Mutating a nanobody against RsmG

The target was the 16S rRNA (guanine(527)-N(7))-methyltransferase RsmG from Geitlerinema sp. P-1104.

Target sequence, possibly a single domain: MLEFDFIEETTIPSLPSGMWEGNLPWPVTPRMEAEFQRFYDCVVQGNRRANLTRILEPMDFWEKHLWDSLRGVMPFLCDEMPLSAKPRVVDIGTGGGFPGIPLAIARPDWSLTLLDSTQKKVRFLQAAITRLQLSQVGAIAGRAETLGG

Starting nanobody, numbered sequentially rather than by an antibody scheme: QVQLQESGGGLVQAGGSLRLSCAASGRTFSNSAMGWFRQAPGKEREFVAAIGIAIIMIYDADSVKGRFAISRDNAKNTVYLQMNSLKPEDTAVYYCAASLSRRLRLKPEKYDYWGQGTQVTVSS

The predicted pose of the binder on its target:
């Protein structure tokens, strides 16, 4: 029996669409919107077993966990990096995958490590990464005593 | 003001490893993006690797990708460059640099503070 066994669940609401455009450093494509929806589906299902977030209403989730997450990382991004660049990124204290998983969906060509000290949250993240086919993303339990590497 | 002091350079045989350290003093290290650059005789100073803050972003130059690894220890105010599988073409003076910007920086003119450099010589 899988602790996090994500299924196609038709009762999960749709996220808003068409509200992204013009506010991010990358265009939001139909692929990205579909992947954000699948991530939201994982969070809704996973939150029943792990205390990932209190914010599950689709408009609130979109605004707080997707849109604000991506906007919040913009001050730390390199504006000199060509679009072909493939940096490695570590999201410390990622929780339910914020901002790490939204960033990985926006930049599937980047390598990300999600770090959280809560073992159950890490197991959720590993299952979600597999479900979302995010092959360049890993999740690790632990604390960030030395950064990078 | 930030003062940067590199150490760990030296002579090494091809295929060998070195670990460079850069100790920072002065301003809070944890608020600065850090980089390593190198300069061989007669060449322009070139980017090697950089590491950011908050969301820890790491970017390595193509010439060293998979061989070098940048890291930082904010408790010790130190940035490191682990250099593996060294080649004669890695021979250069290696410089640590710090930026007042919170953004990851790849261009030398975007860095505000520089160390004096440490010589790395790789023999064939």
């Amino acid at each position: 029996m899988l602790e996090f066994d994500f299924i196609e669940e038709t009762t999960i609401p749709s996220l808003p669409s068409g509200m992204w455009e013009g506010n991010l450093p990358w265009p939001v494509t139909p692929r990205m919107e579909a992947e954000f929806q699948r991530f939201y589906d994982c969070v809704v299902q996973g939150n029943r077993r792990a205390n990932l977030t209190r914010i599950l209403e689709p408009m609130d989730f979109w605004e707080k966990h997707l849109w604000d997450s991506l906007r919040g990382v913009m001050p730390f991004l390199c504006d000199e990096m060509p679009l072909s660049a493939k940096p490695r990124v570590v999201d410390i204290g990622t929780g339910g995958g914020f901002p790490g998983i939204p960033l990985a969906i926006a930049r599937p060509d980047w390598s990300l490590t999600l770090l959280d000290s809560t073992q159950k949250k890490v197991r959720f993240l590993q299952a979600a990464i597999t479900r979302l086919q995010l092959s360049q993303v890993g999740a690790i339990a632990g604390r960030a005593e030395t950064l990078g590497g | 003001q930030v003062q940067l002091q590199e150490s760990g350079g030296g002579l090494v045989q091809a295929g060998g490893s070195l670990r460079l350290s850069c100790a920072a003093s002065g301003r809070t290290f944890s608020n600065s993006a850090m980089g390593w650059f190198r300069q061989a005789p007669g060449k322009e100073r070139e980017f090697v690797a950089a590491i950011g803050i908050a969301i820890i972003m790491i970017y390595d130059a193509d010439s060293v990708k998979g061989r070098f690894a940048i890291s930082r220890d904010n408790a010790k105010n130190t940035v490191y460059l682990q250099m593996n599988s060294l080649k004669p073409e890695d021979t250069a003076v290696y410089y640590c640099a710090a930026s007042l910007s919170r953004r990851l920086r790849l261009k030398p003119e975007k860095y505000d503070y520089w160390g004096q450099g440490t010589q790395v010589t790789v023999s064939s």

Binding was never measured; every structure and outcome here was computed.

Mutant 1. Ala54Pro changed a binder CDR2 residue that rested against target Phe76. The variant was predicted to bind worse than the starting design, which remained the template, the best design so far. No reliable pose emerged. Proline restricts the backbone, which may have suited this loop poorly.

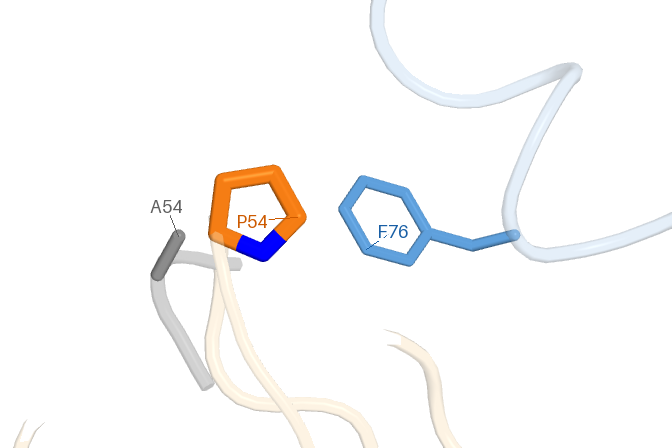
Ala54Pro beside target Phe76, with the old side chain gray, the new one orange and the target blue. Only one of the repeated predictions is pictured each time, with dashes for its possible hydrogen bonds; the description keeps to bonds found in a majority of the models.

Mutant 2. Ile58Leu + Arg102Glu + Arg103Gly spanned CDR2 and CDR3. Ile58 shared a backbone hydrogen bond with target Arg88 and touched Gly148; Arg102 lay against target Phe76, which Arg103 only grazed. The modelled binder engaged less readily than the template and could not be placed confidently, so the cause stayed unclear.

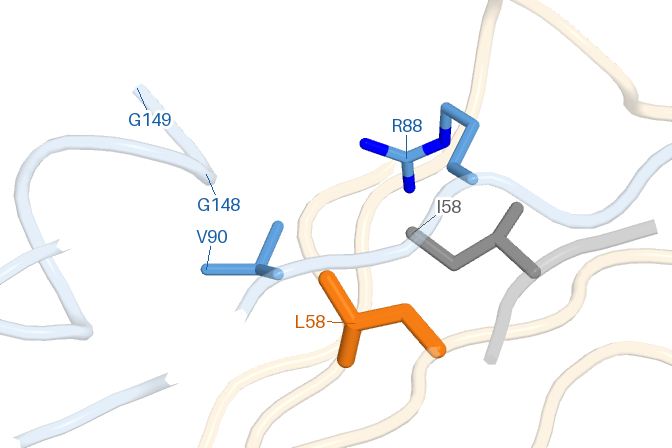
Ile58Leu with target Arg88, Val90, Gly148 and Gly149.

Mutant 3. Ile56Asp + Arg103Leu + Lys107Val altered the peripheral Arg103 and two closer contacts: Ile56 paired backbones with target Val90 and touched Leu147, while Lys107 held target Glu80. In prediction, the mutant greatly underperformed the template, with no dependable pose. Burying aspartate among hydrophobic groups was one plausible cost, though it was not tested alone.

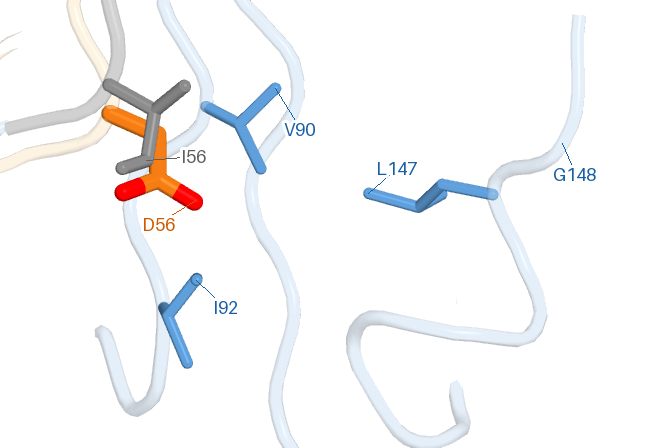
Ile56Asp with target Val90, Ile92, Leu147 and Gly148.

Mutant 4. Ile53Ala shortened a CDR2 side chain that leaned on target Phe76. Predicted binding was about equal, and the template was kept. Alanine made no steady contact, and packing elsewhere against target Leu77, Pro99 and Leu147 lapsed. The bulk of Ile53 therefore seemed dispensable.

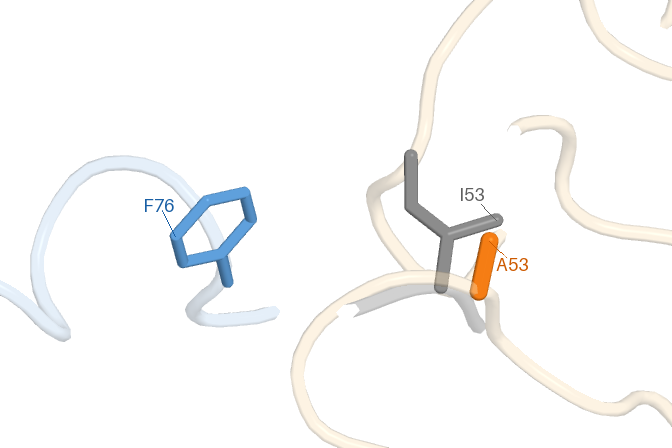
Ile53Ala beside target Phe76.

Mutant 5. Ala54Gly + Arg103Lys + Lys110Arg removed a methyl group touching target Phe76 and exchanged two basic CDR3 residues that brushed target Asp79 and Glu80, respectively. The binder was now expected to bind more readily and became the template. Lys103 formed a salt bridge with Asp79, and Arg110 with Glu80. Gly54 hardly met the target, but binder Ile55 gained contact with Phe76. Charge pairing or a roomier loop may have helped; their contributions could not be separated.

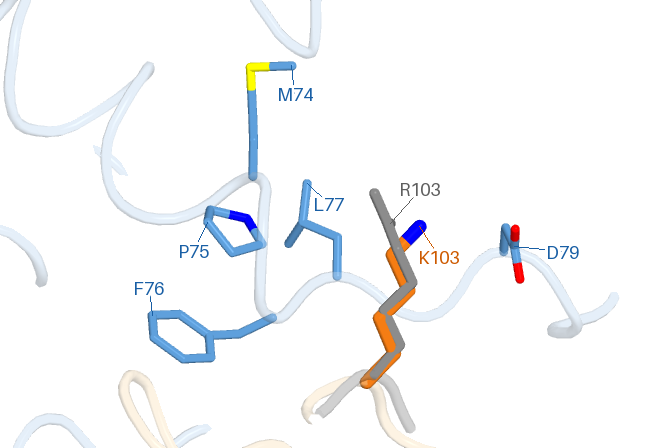
Arg103Lys with target Met74, Pro75, Phe76, Leu77 and Asp79.

Mutant 6. Lys107Thr replaced a CDR3 residue that lay against target Glu80 and bonded to it through the backbone. The mutant underperformed the template in the model. Threonine still touched and hydrogen-bonded Glu80, but binder Arg105 lost its salt bridge there. Removing positive charge beside this acidic loop probably hurt.

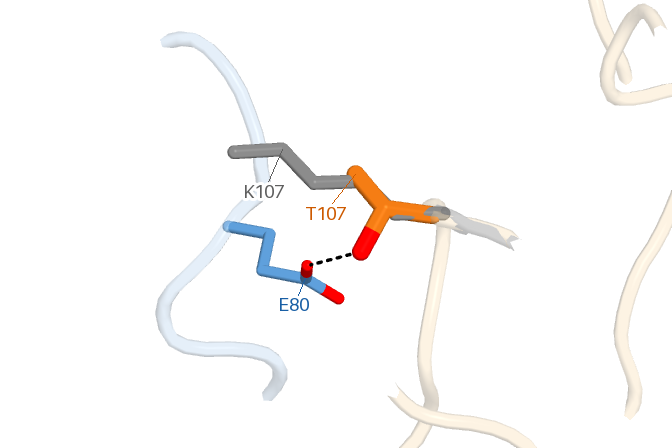
Lys107Thr beside target Glu80.

Mutant 7. Met57Ile changed a CDR2 residue nestled among target Leu77, Met81, Pro87 and Trp110. The variant was predicted to bind better and became the template. Isoleucine kept Leu77 and Pro87, gave up the other two and reached target Phe76. Its compact, branched shape may have fitted this hydrophobic patch better than flexible methionine. Binder Lys103 lost its salt bridge to target Asp79, suggesting that pair was not essential.

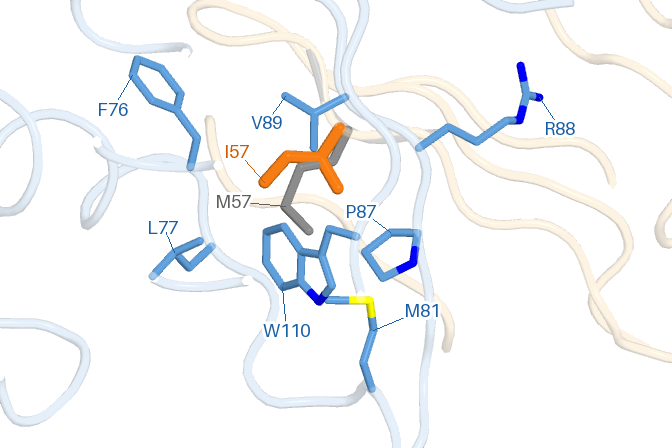
Met57Ile with target Phe76, Leu77, Met81, Pro87 and Trp110.

Mutant 8. Gly54Leu + Ile58Thr + Tyr59Trp reworked CDR2, where Gly54 skimmed target Phe76, Ile58 paired with target Arg88, and Tyr59 covered target Met81, Ala85 and Pro87. The computed binder engaged far less readily and had no trustworthy pose. Crowding at 54 or 59, or poorer packing at 58, could each have contributed.

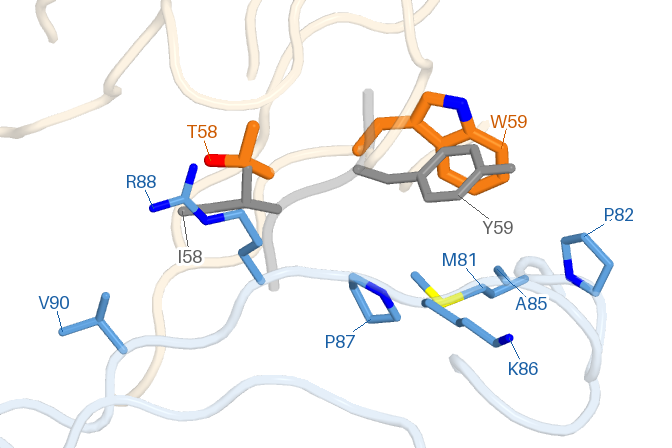
Ile58Thr + Tyr59Trp with target Met81, Ala85, Pro87, Arg88 and Val90.

Mutant 9. Leu106Val trimmed a CDR3 side chain touching target Cys78, Glu80 and Met81. The mutant fell far below the template in prediction. Valine retained only the Glu80 contacts, the pose shifted, and binder Ile55 and Ile57 lost some hydrophobic packing. Leucine's extra reach apparently helped seat CDR2 as well as CDR3.

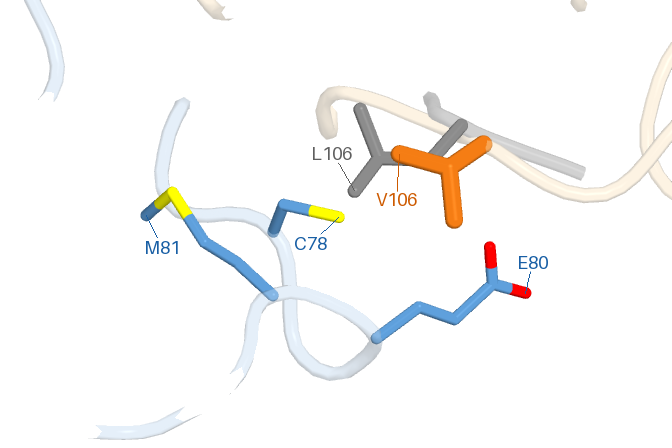
Leu106Val with target Cys78, Glu80 and Met81.

Mutant 10. Ile56Phe + Arg102Ile + Leu106Tyr replaced side chains lying, respectively, on target Val90 and Ile92, on Phe76, and on the loop around Glu80. Predicted binding was far worse, with no convincing placement. Aromatic rings may have fitted the two aliphatic positions badly, but no single mutation could be blamed.

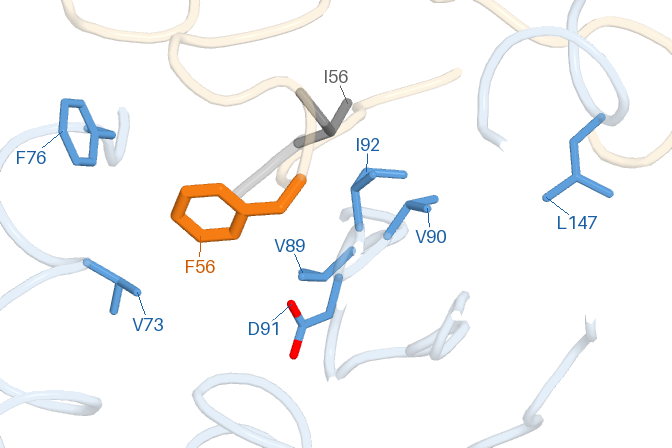
Ile56Phe with target Val89, Val90, Asp91, Ile92 and Leu147.

Mutant 11. Arg102Pro + Lys103Arg + Leu106Arg altered CDR3, where Arg102 met target Phe76, Lys103 made only glancing contact, and Leu106 reached target Cys78, Glu80 and Met81. The binder was expected to bind far less readily. In a shifted pose, Pro102 had no steady partner, Arg103 approached target Arg71, and Arg106 kept Glu80 but traded Cys78 and Met81 for Phe76. Charge repulsion and lost hydrophobic packing were both plausible causes.

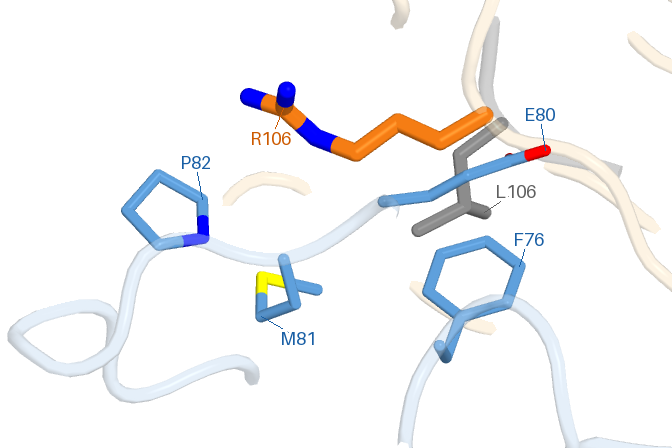
Leu106Arg with target Phe76, Glu80, Met81 and Pro82, the old binder overlaid on the new pose.

Mutant 12. Ile56Met + Ile57Asp + Leu104Ile changed Ile56, on target Val90 and Ile92; Ile57, on target Phe76, Leu77 and Pro87; and Leu104, which paired backbones with target Phe76 and touched Cys78. The modelled mutant greatly underperformed the template, and its position was uncertain. A charge in the hydrophobic patch at 57 was a likely, unproven contributor.

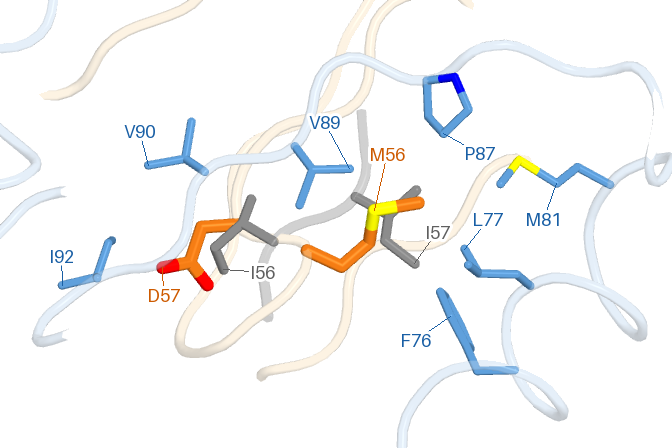
Ile56Met + Ile57Asp with target Phe76, Leu77, Pro87, Val90 and Ile92.

Mutant 13. Ile56Trp enlarged the side chain resting on target Val90 and Ile92. The variant was predicted to bind far worse. Tryptophan kept those contacts and the backbone bond, even adding target Ala144. However, binder Ile55 traded target Phe76 and Leu103 for Pro99, and binder Tyr59 left target Pro87. The large ring seemingly gained contact at its neighbours' expense.

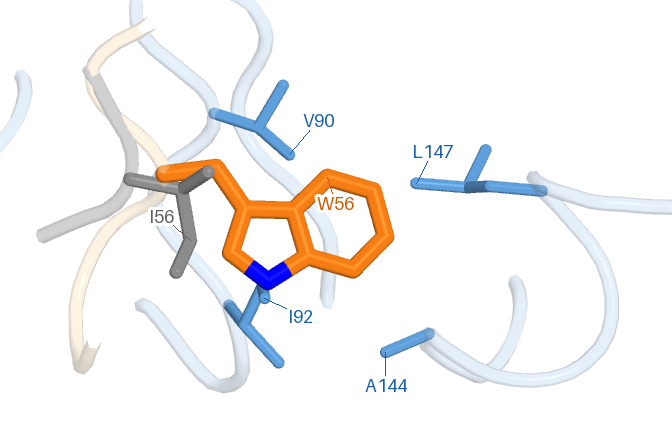
Ile56Trp with target Val90, Ile92, Ala144 and Leu147.

Mutant 14. Gly54Asp added an acid where glycine had only brushed target Phe76. The modelled binder engaged far less readily. Asp54 gained a backbone hydrogen bond with target Ile92, but binder Ile53 and Arg102 lost Phe76, and Ile55 lost target Leu103. The new bond apparently could not repay the disturbed packing.

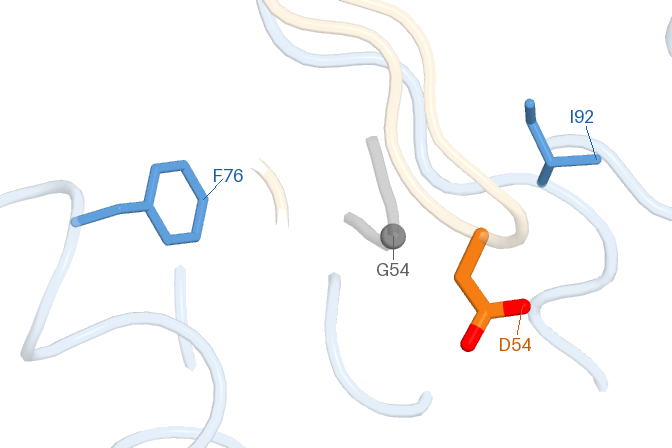
Gly54Asp with target Phe76 and Ile92.

Mutant 15. Ile55Thr + Ile56Leu + Lys107Asn changed Ile55, which sat among target Val73, Phe76, Val89 and Leu103, along with the residues holding target Val90 and Glu80. In prediction, the mutant trailed the template by a wide margin and lacked a credible pose. Added polarity at 55, altered branching at 56 or lost charge at 107 might have been responsible.

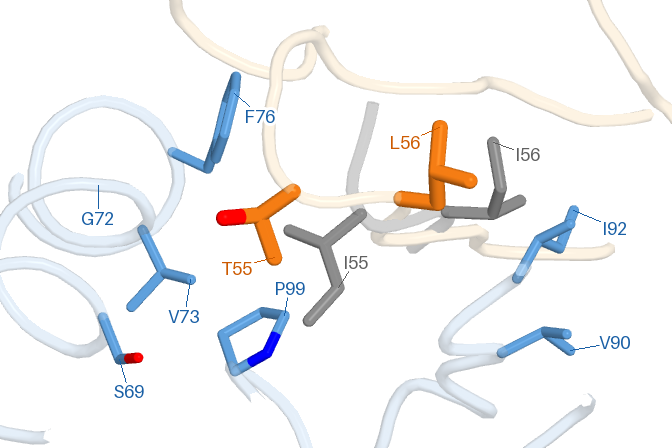
Ile55Thr + Ile56Leu with target Val73, Phe76, Val90, Ile92 and Pro99.

Mutant 16. Ile57His + Lys107His + Arg110Pro replaced the isoleucine on target Phe76, Leu77 and Pro87 and two basic partners of target Glu80. Computed binding was far worse, and no arrangement was reliable. Both hydrophobic packing and charge pairing may have suffered.

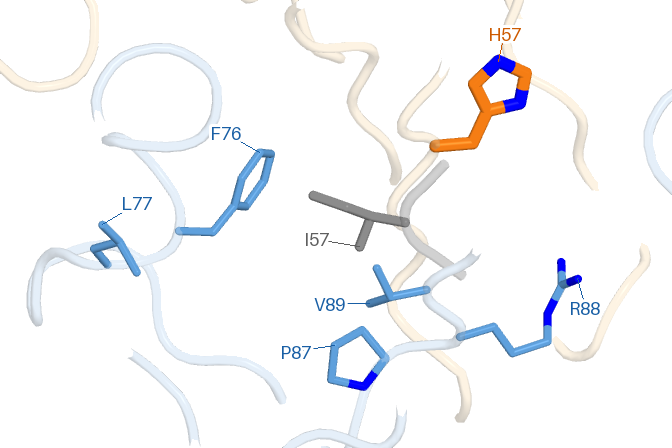
Ile57His with target Phe76, Leu77, Pro87, Arg88 and Val89.

The best design was mutant 7, carrying Ala54Gly + Met57Ile + Arg103Lys + Lys110Arg. It was predicted to bind far better than the start, with moderate confidence in its interface.

Final sequence: QVQLQESGGGLVQAGGSLRLSCAASGRTFSNSAMGWFRQAPGKEREFVAAIGIGIIIIYDADSVKGRFAISRDNAKNTVYLQMNSLKPEDTAVYYCAASLSRKLRLKPERYDYWGQGTQVTVSS

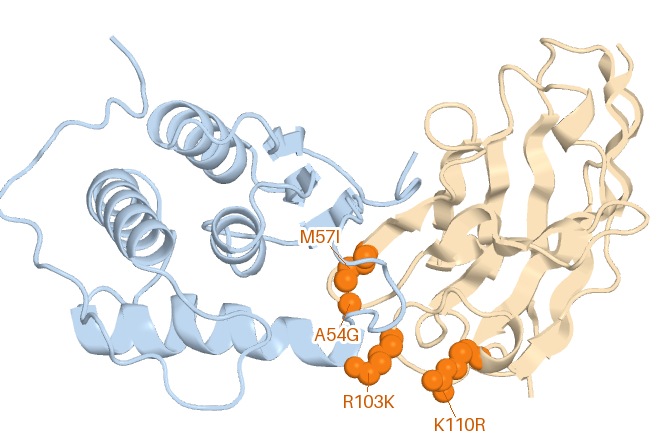
The final complex, with the target pale blue, the binder pale orange and side chains that differ from the start as orange spheres.

The predictions favored a hydrophobic CDR2 laid along a target strand, with binder Ile56 and Ile58 pairing backbones with target Val90 and Arg88. Binder Ile55 and Ile57 supplied branched aliphatic packing around target Phe76, and Tyr59 covered the neighbouring loop. The framework added a salt bridge from Asp60 to target Arg88 and a backbone bond from Ile70 to target Gly149. Binder position 54 fared best as glycine or alanine, while 53 tolerated shortening.

In CDR3, they favored Arg102 and Leu104 against target Phe76, a leucine at 106 reaching target Cys78 and Met81, and basic residues at 105, 107 and 110 facing the acidic Asp79–Glu80 loop. Single mutations argued against proline or aspartate at binder position 54, tryptophan at 56, valine at 106 and threonine at 107. Combined mutations suggested, less firmly, keeping polar or charged side chains out of positions 55 to 57.